# Design review: a nanobody against a DUF4287 protein

The target is a DUF4287 domain-containing protein from Alphaproteobacteria, and the sequence used here may be a single domain of it. The site is a mostly helical surface bordered by loops.

Target sequence: MFAPPCDRIGNYAENRFDHGMTDAPIKGPASYFPSIEKKYGRPIADWQGIVRAHYPAKHMELVAILKSEHGLGHGHANAIVAHALAEDKV

Starting nanobody (VHH): EVQLVESGGGVVQPGRSLRLSCAASGFPFRLYPMHWVRQAPGKGLEWIGNIMASGYKSYNPSLKSLVTISRDDSTNTLYLQMNSLRAEDTAIYYCARLPGLTPLAILSRGSSSYWGKGTLVTVSS

Modelled complex:
Amino acid sequence: MFAPPCDRIGNYAENRFDHGMTDAPIKGPASYFPSIEKKYGRPIADWQGIVRAHYPAKHMELVAILKSEHGLGHGHANAIVAHALAEDKV
Amino acid sequence: EVQLVESGGGVVQPGRSLRLSCAASGFPFRLYPMHWVRQAPGKGLEWIGNIMASGYKSYNPSLKSLVTISRDDSTNTLYLQMNSLRAEDTAIYYCARLPGLTPLAILSRGSSSYWGKGTLVTVSS
């Protein structure tokens, strides 16, 4: 089940709605994807496939696998995992 | 439910080629890496290789010159092409969705591993 119709608002903790008075876009994990592909030389689909191959491992463990076994930086690994888990509704 | 069904096995003469298929259903096949594994009579499981969503392939070094893995995401089908078959290639061939990408993934236990029933290839004159 997806978040309510306010997914641009409801996907984040309520305190994040107080970050500013502007219409600045809410950044999501996918904002990292161009830099990830450039830095590691593999398409995002492959990184997400690696994550899926380790289900039902949970978020922290999936991040650790990408970092320790595949050499990704923490922010990049977290973005891949967060996006895959959200897309798969896990 | 995840289902994997291999086909294309049978009796072939040494030196010939054979292509195996694996029909996948019950999961978004195009998003998952897939593996081929075989088991010769009286032997343990031998990892053949895998293929990523992008088509990137990794192979058991001892088999690399003899096999090619491919996938067709439009038909949810995984393929194994085998060339110059020898008597020692006689085995049950399995397709699998495994937790992990290394040959050690074939040792996984529990509900995170999905295997087909296998297809028998017999290489005999």

Every structure and binding outcome here is computed, and none is measured. Residues are numbered sequentially along each chain, with no antibody numbering scheme.

In the starting model, CDR1 lays Leu31 and Tyr32 against target Arg52, and Pro33 against target Gly49 and Ala53. In CDR2, Met52 covers target Asp46 and Ile50, Ser54 hydrogen-bonds to that aspartate, and Tyr56 meets target Arg42. In CDR3, Gly100 forms a backbone-to-backbone hydrogen bond with target Ala53, and Leu101 rests on target Ile50. Each mutant is compared with its parent, the best design up to that point.

## 1. S54R

Arginine replaces CDR2 Ser54, which hydrogen-bonds to target Asp46 through both backbone and side chain. The predicted effect is strongly negative, and the starting design remains the parent. The mutant cannot be placed reliably on the target. Although arginine complements aspartate in charge, it is probably too long for the close geometry that serine achieves.

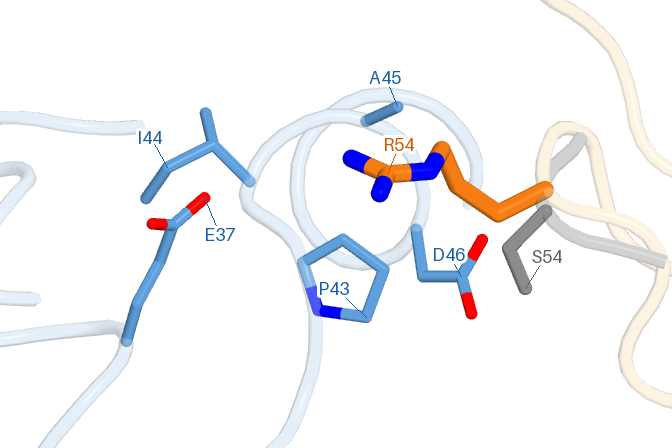
S54R laid onto the parent's pose, with the old side chain gray, the new one orange, and target residues including Pro43 and Asp46 blue. Dashes in these pictures mark polar contacts in a single prediction; the discussion ignores those that don't recur across predictions.

## 2. L98V

Leu98, near the start of CDR3, only grazes target Ala53 and is shortened to valine. This has a large positive predicted effect, and the mutant becomes the parent.

Val98 also makes only glancing contact, so the differences lie elsewhere. Binder Tyr32 now meets target Ala53, while binder Pro33 loses it. The binder's own Ala53 gains contact with target Ala45 and a backbone hydrogen bond to target Asp46. The smaller, branched side chain may let the loops settle better against the helix.

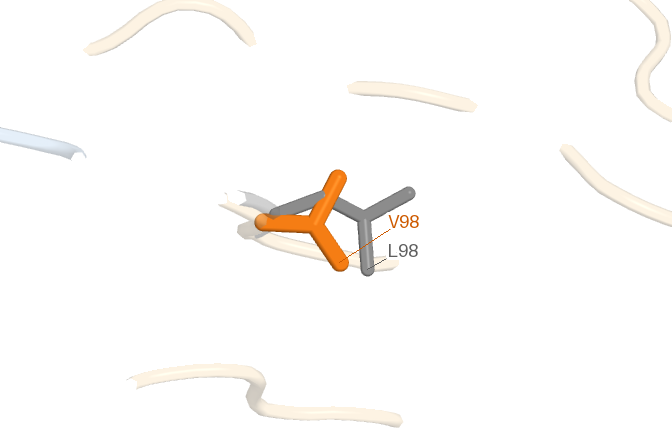
L98V with the old binder laid onto the new pose and no target residue near enough to draw.

## 3. S54R

The arginine mutation recurs on the Val98 parent, where binder Ser54 touches target Pro43 as well as bonding to Asp46. Again the predicted effect is strongly negative, and serine stays. No dependable binding mode emerges, which suggests that arginine's poor fit is local and unrelieved by the change in CDR3.

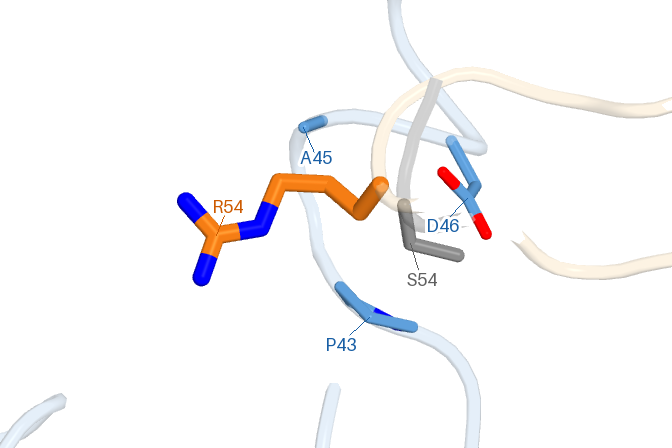
S54R laid onto the parent's pose beside target Pro43, Ala45 and Asp46.

## 4. Y32P

In CDR1, Tyr32 lies against target Arg52 and Ala53, and this mutant puts proline in its place. The mutation is dropped for a sharply negative predicted effect. The modelled complex is uncertain. Proline removes the aromatic face and restricts the backbone, either of which could unseat the loop.

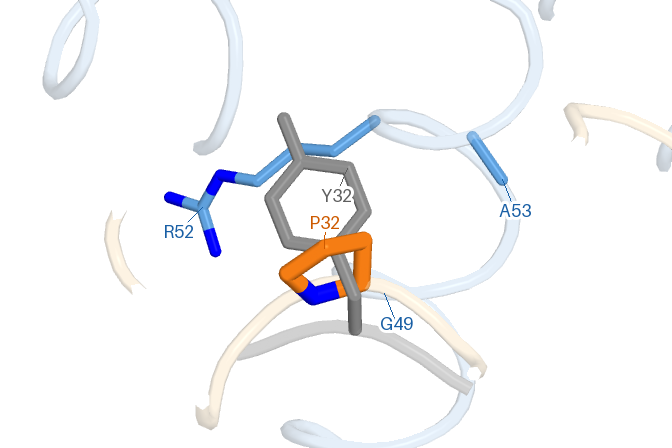
Y32P with target Gly49, Arg52 and Ala53.

## 5. G100Y

CDR3 Gly100, which just brushes target His54 in this parent, becomes tyrosine. The predicted effect is negative by a wide margin, so glycine is kept. The mutant has no well-defined position on the target. The loop may lack room for a side chain here, or need a backbone shape that glycine adopts most easily.

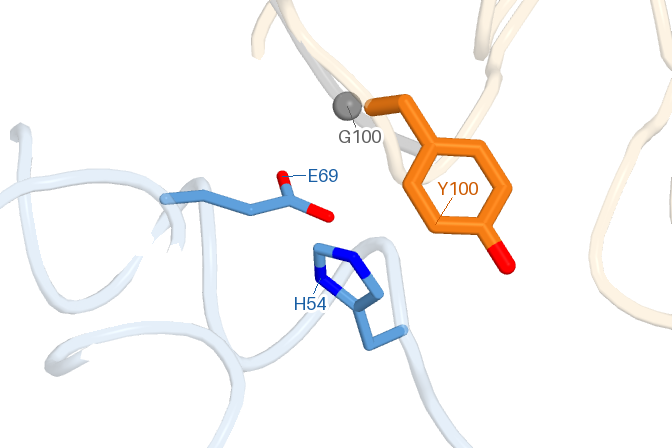
G100Y with target His54 and Glu69.

## 6. P99Y

Tyrosine takes the place of CDR3 Pro99, which sits against target Ala53 and His54. The predicted effect is negative, and the parent stands.

Tyr99 holds on to target His54 alone. Binder Gly100 gains a backbone hydrogen bond with target Ala53, but binder Tyr32 loses that alanine and binder Leu101 loses target His70. Removing proline's constraint seems to shift the loop, costing more in packing than the hydrogen bond returns.

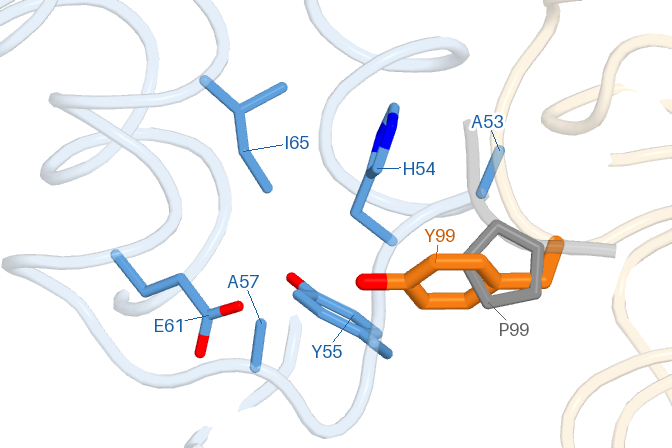
P99Y among target residues including Ala53, His54 and Tyr55.

## 7. Y56G

CDR2 Tyr56, which in this parent leans on Phe2 and Pro4 near the target's N-terminus, is cut back to glycine. With a positive predicted effect, Y56G joins L98V in the parent.

Gly56 makes no lasting contact with the target, so the contacts do not explain the gain. Perhaps the ring's packing contributes little, and CDR2 sits more comfortably without its bulk.

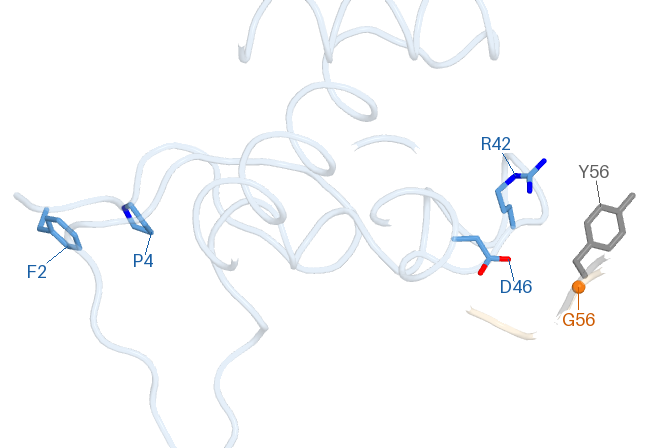
Y56G with target Phe2, Pro4, Arg42 and Asp46.

## 8. M52N

Met52 in CDR2 spans target Asp46 and Ile50 and is exchanged for asparagine. A strongly negative predicted effect leaves methionine in place. The prediction settles on no clear arrangement of the two proteins. A short polar amide is probably a poor substitute for a flexible nonpolar chain lying over isoleucine.

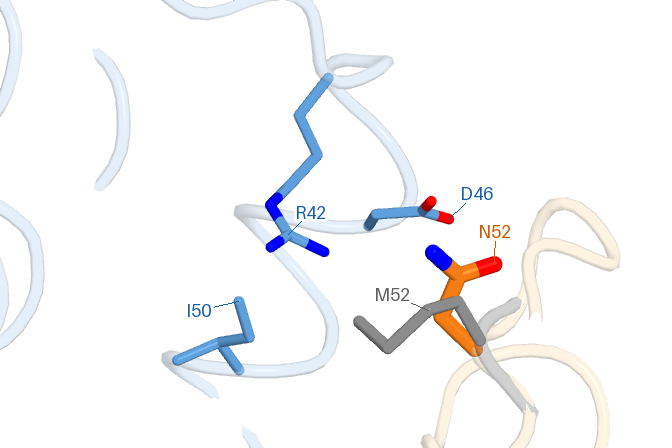
M52N laid onto the parent's pose near target Arg42, Asp46 and Ile50.

## 9. P99T

Binder Pro99, now resting on target His54 alone, is mutated to threonine. The predicted effect is heavily negative, and the parent is unchanged. No trustworthy complex results. Threonine is close to proline in size, so the loss may reflect the missing ring and its hold on the CDR3 backbone.

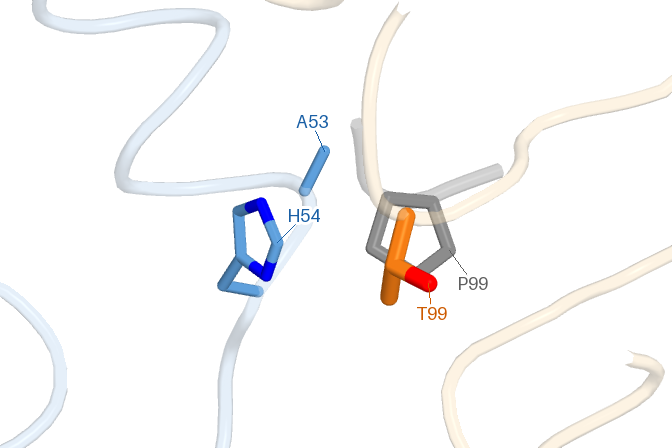
P99T with target Ala53 and His54.

## 10. S112Y

Toward the far end of CDR3, Ser112 hydrogen-bonds to the backbone of target Tyr55. Changing it to tyrosine has a large negative predicted effect, and serine is retained. Tyr112 lies against target Pro56 and no longer makes the hydrogen bond. The ring presumably carries its hydroxyl too far out, and the new packing does not compensate.

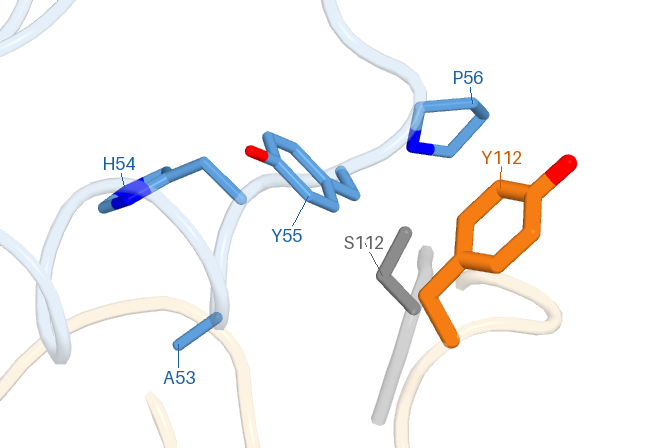
S112Y with target Ala53, His54, Tyr55 and Pro56.

## 11. G100T

Threonine replaces binder Gly100, whose backbone hydrogen-bonds to target His54 in the current parent. The predicted effect is strongly negative, and the mutant is set aside.

Thr100 bonds to target Glu69, while the backbone bond to His54 now comes from binder Pro99. These contacts alone do not account for so large a loss. As with tyrosine, adding a side chain may distort a turn suited to glycine.

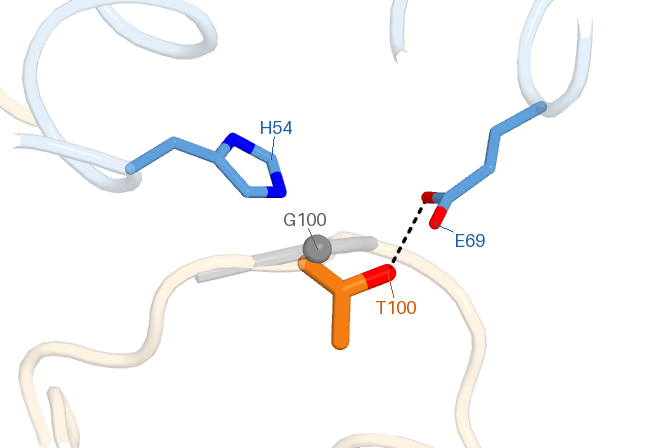
G100T with target His54 and Glu69.

## 12. S54Y

Binder Ser54, still touching target Pro43 and hydrogen-bonded to Asp46, becomes tyrosine. Here the predicted effect is steeply negative, so Ser54 carries forward. The mutant's placement is unreliable. Tyrosine keeps a hydroxyl but, like arginine, is probably too large for this spot at the start of the target helix.

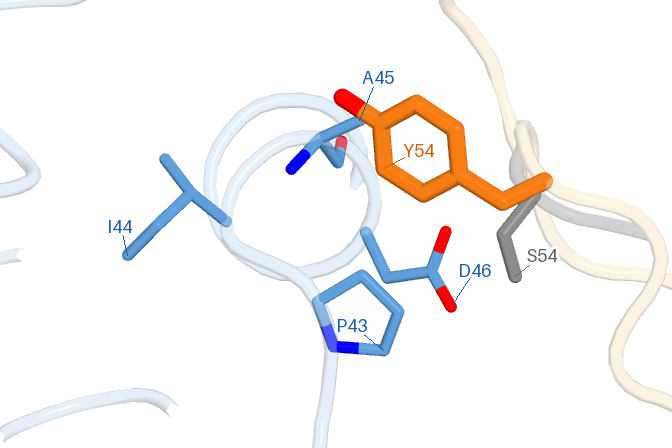
S54Y laid onto the parent's pose beside target Pro43, Ile44, Ala45 and Asp46.

## 13. Y32Q

This mutant substitutes glutamine for binder Tyr32, the ring that covers target Arg52 and Ala53. The parent is kept, as the predicted effect is strongly negative. No convincing docked structure is found. Glutamine lacks proline's backbone restriction, which points to the missing ring as a likely problem in both mutants.

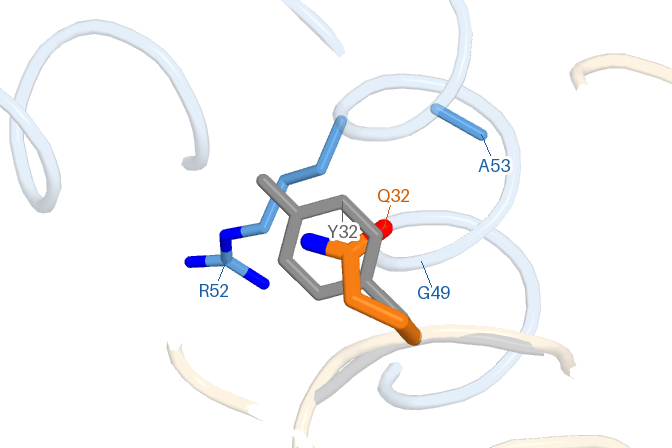
Y32Q laid onto the parent's pose near target Gly49, Arg52 and Ala53.

## 14. Y32W

Tryptophan offers a larger aromatic surface where binder Tyr32 meets target Arg52 and Ala53. Its predicted effect is also strongly negative, and tyrosine remains. The binding mode is again unresolved. Aromatic character alone appears insufficient, and the position probably depends on tyrosine's particular size and shape.

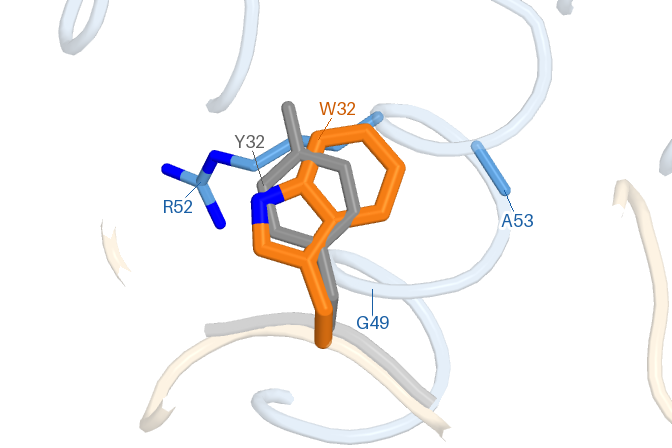
Y32W with target Gly49, Arg52 and Ala53.

## 15. P99N

Asparagine is placed at binder Pro99, which contacts target His54. A large negative predicted effect keeps proline in the parent. As with threonine, the complex is poorly defined. All three replacements plausibly loosen the loop. Tyrosine may cost less because its ring can still lie against the histidine, although it is judged against a different parent.

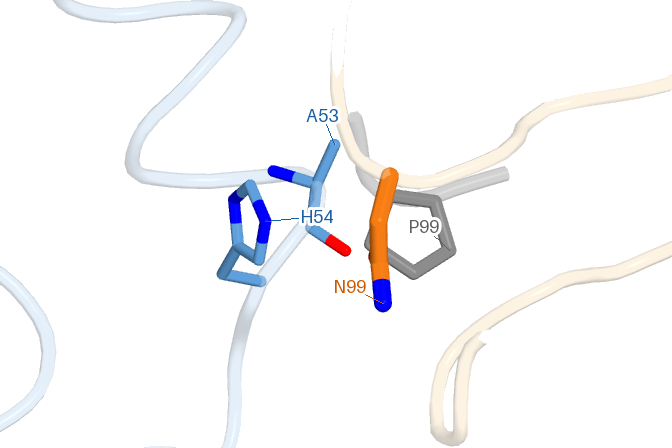
P99N with target Ala53 and His54.

## 16. P28R

Pro28 in CDR1 has no consistent contact with the target and is changed to arginine. The predicted effect is positive, and the mutation is kept.

Arg28 forms a salt bridge with target Asp88. It also comes near the like charge of target Arg52, and binder Ala53 loses its contact with target Ala45. The new ion pair probably outweighs these costs, and the position has no earlier contact of its own to give up.

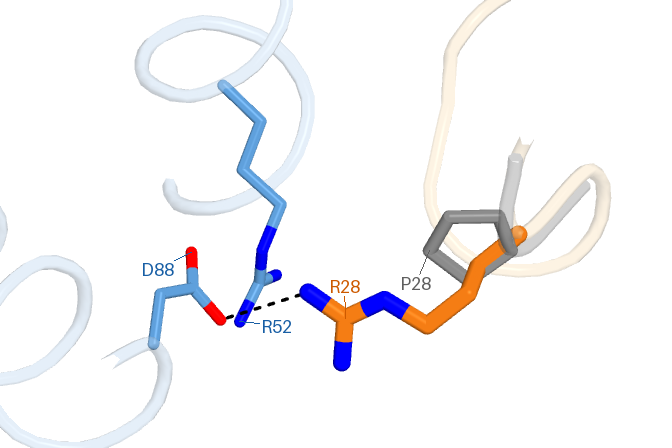
P28R with target Arg52 and Asp88.

## The resulting design

The best design overall carries P28R, Y56G and L98V. Their combined predicted effect relative to the start is strongly positive, and the interface is modelled with confidence.

Final sequence: EVQLVESGGGVVQPGRSLRLSCAASGFRFRLYPMHWVRQAPGKGLEWIGNIMASGGKSYNPSLKSLVTISRDDSTNTLYLQMNSLRAEDTAIYYCARVPGLTPLAILSRGSSSYWGKGTLVTVSS

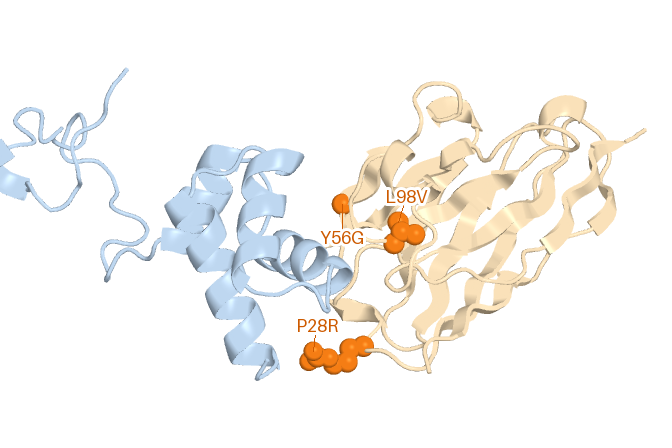
The whole final complex, with the target pale blue, the binder pale orange and the side chains that differ from the start as orange spheres.

## What this target wants from a binder

The predictions favor a close fit along the target helix from Ala45 to His54. In CDR2, that means a small hydrogen-bonding Ser54 and the backbone of binder Ala53 engaging target Asp46, with nonpolar Met52 over target Ile50. In CDR1, it means the ring of Tyr32 on target Arg52 and Ala53. In CDR3, they favor rigid Pro99 and side-chain-free Gly100 at target His54, and the short hydroxyl of Ser112 at the backbone of target Tyr55. Binder Leu31, Pro33 and Leu101 add nonpolar packing, though no mutant tests them.

The predicted gains come from around this core: a compact valine at binder position 98, glycine in place of tyrosine at 56, and an arginine at 28 that reaches target Asp88.

The predictions disfavor bulk at binder positions 54, 100 and 112, a short polar residue at 52, and every replacement tried for Tyr32 or Pro99. A new contact that comes at the expense of the established fit, as with Thr100 or Tyr112, is expected to be a poor trade.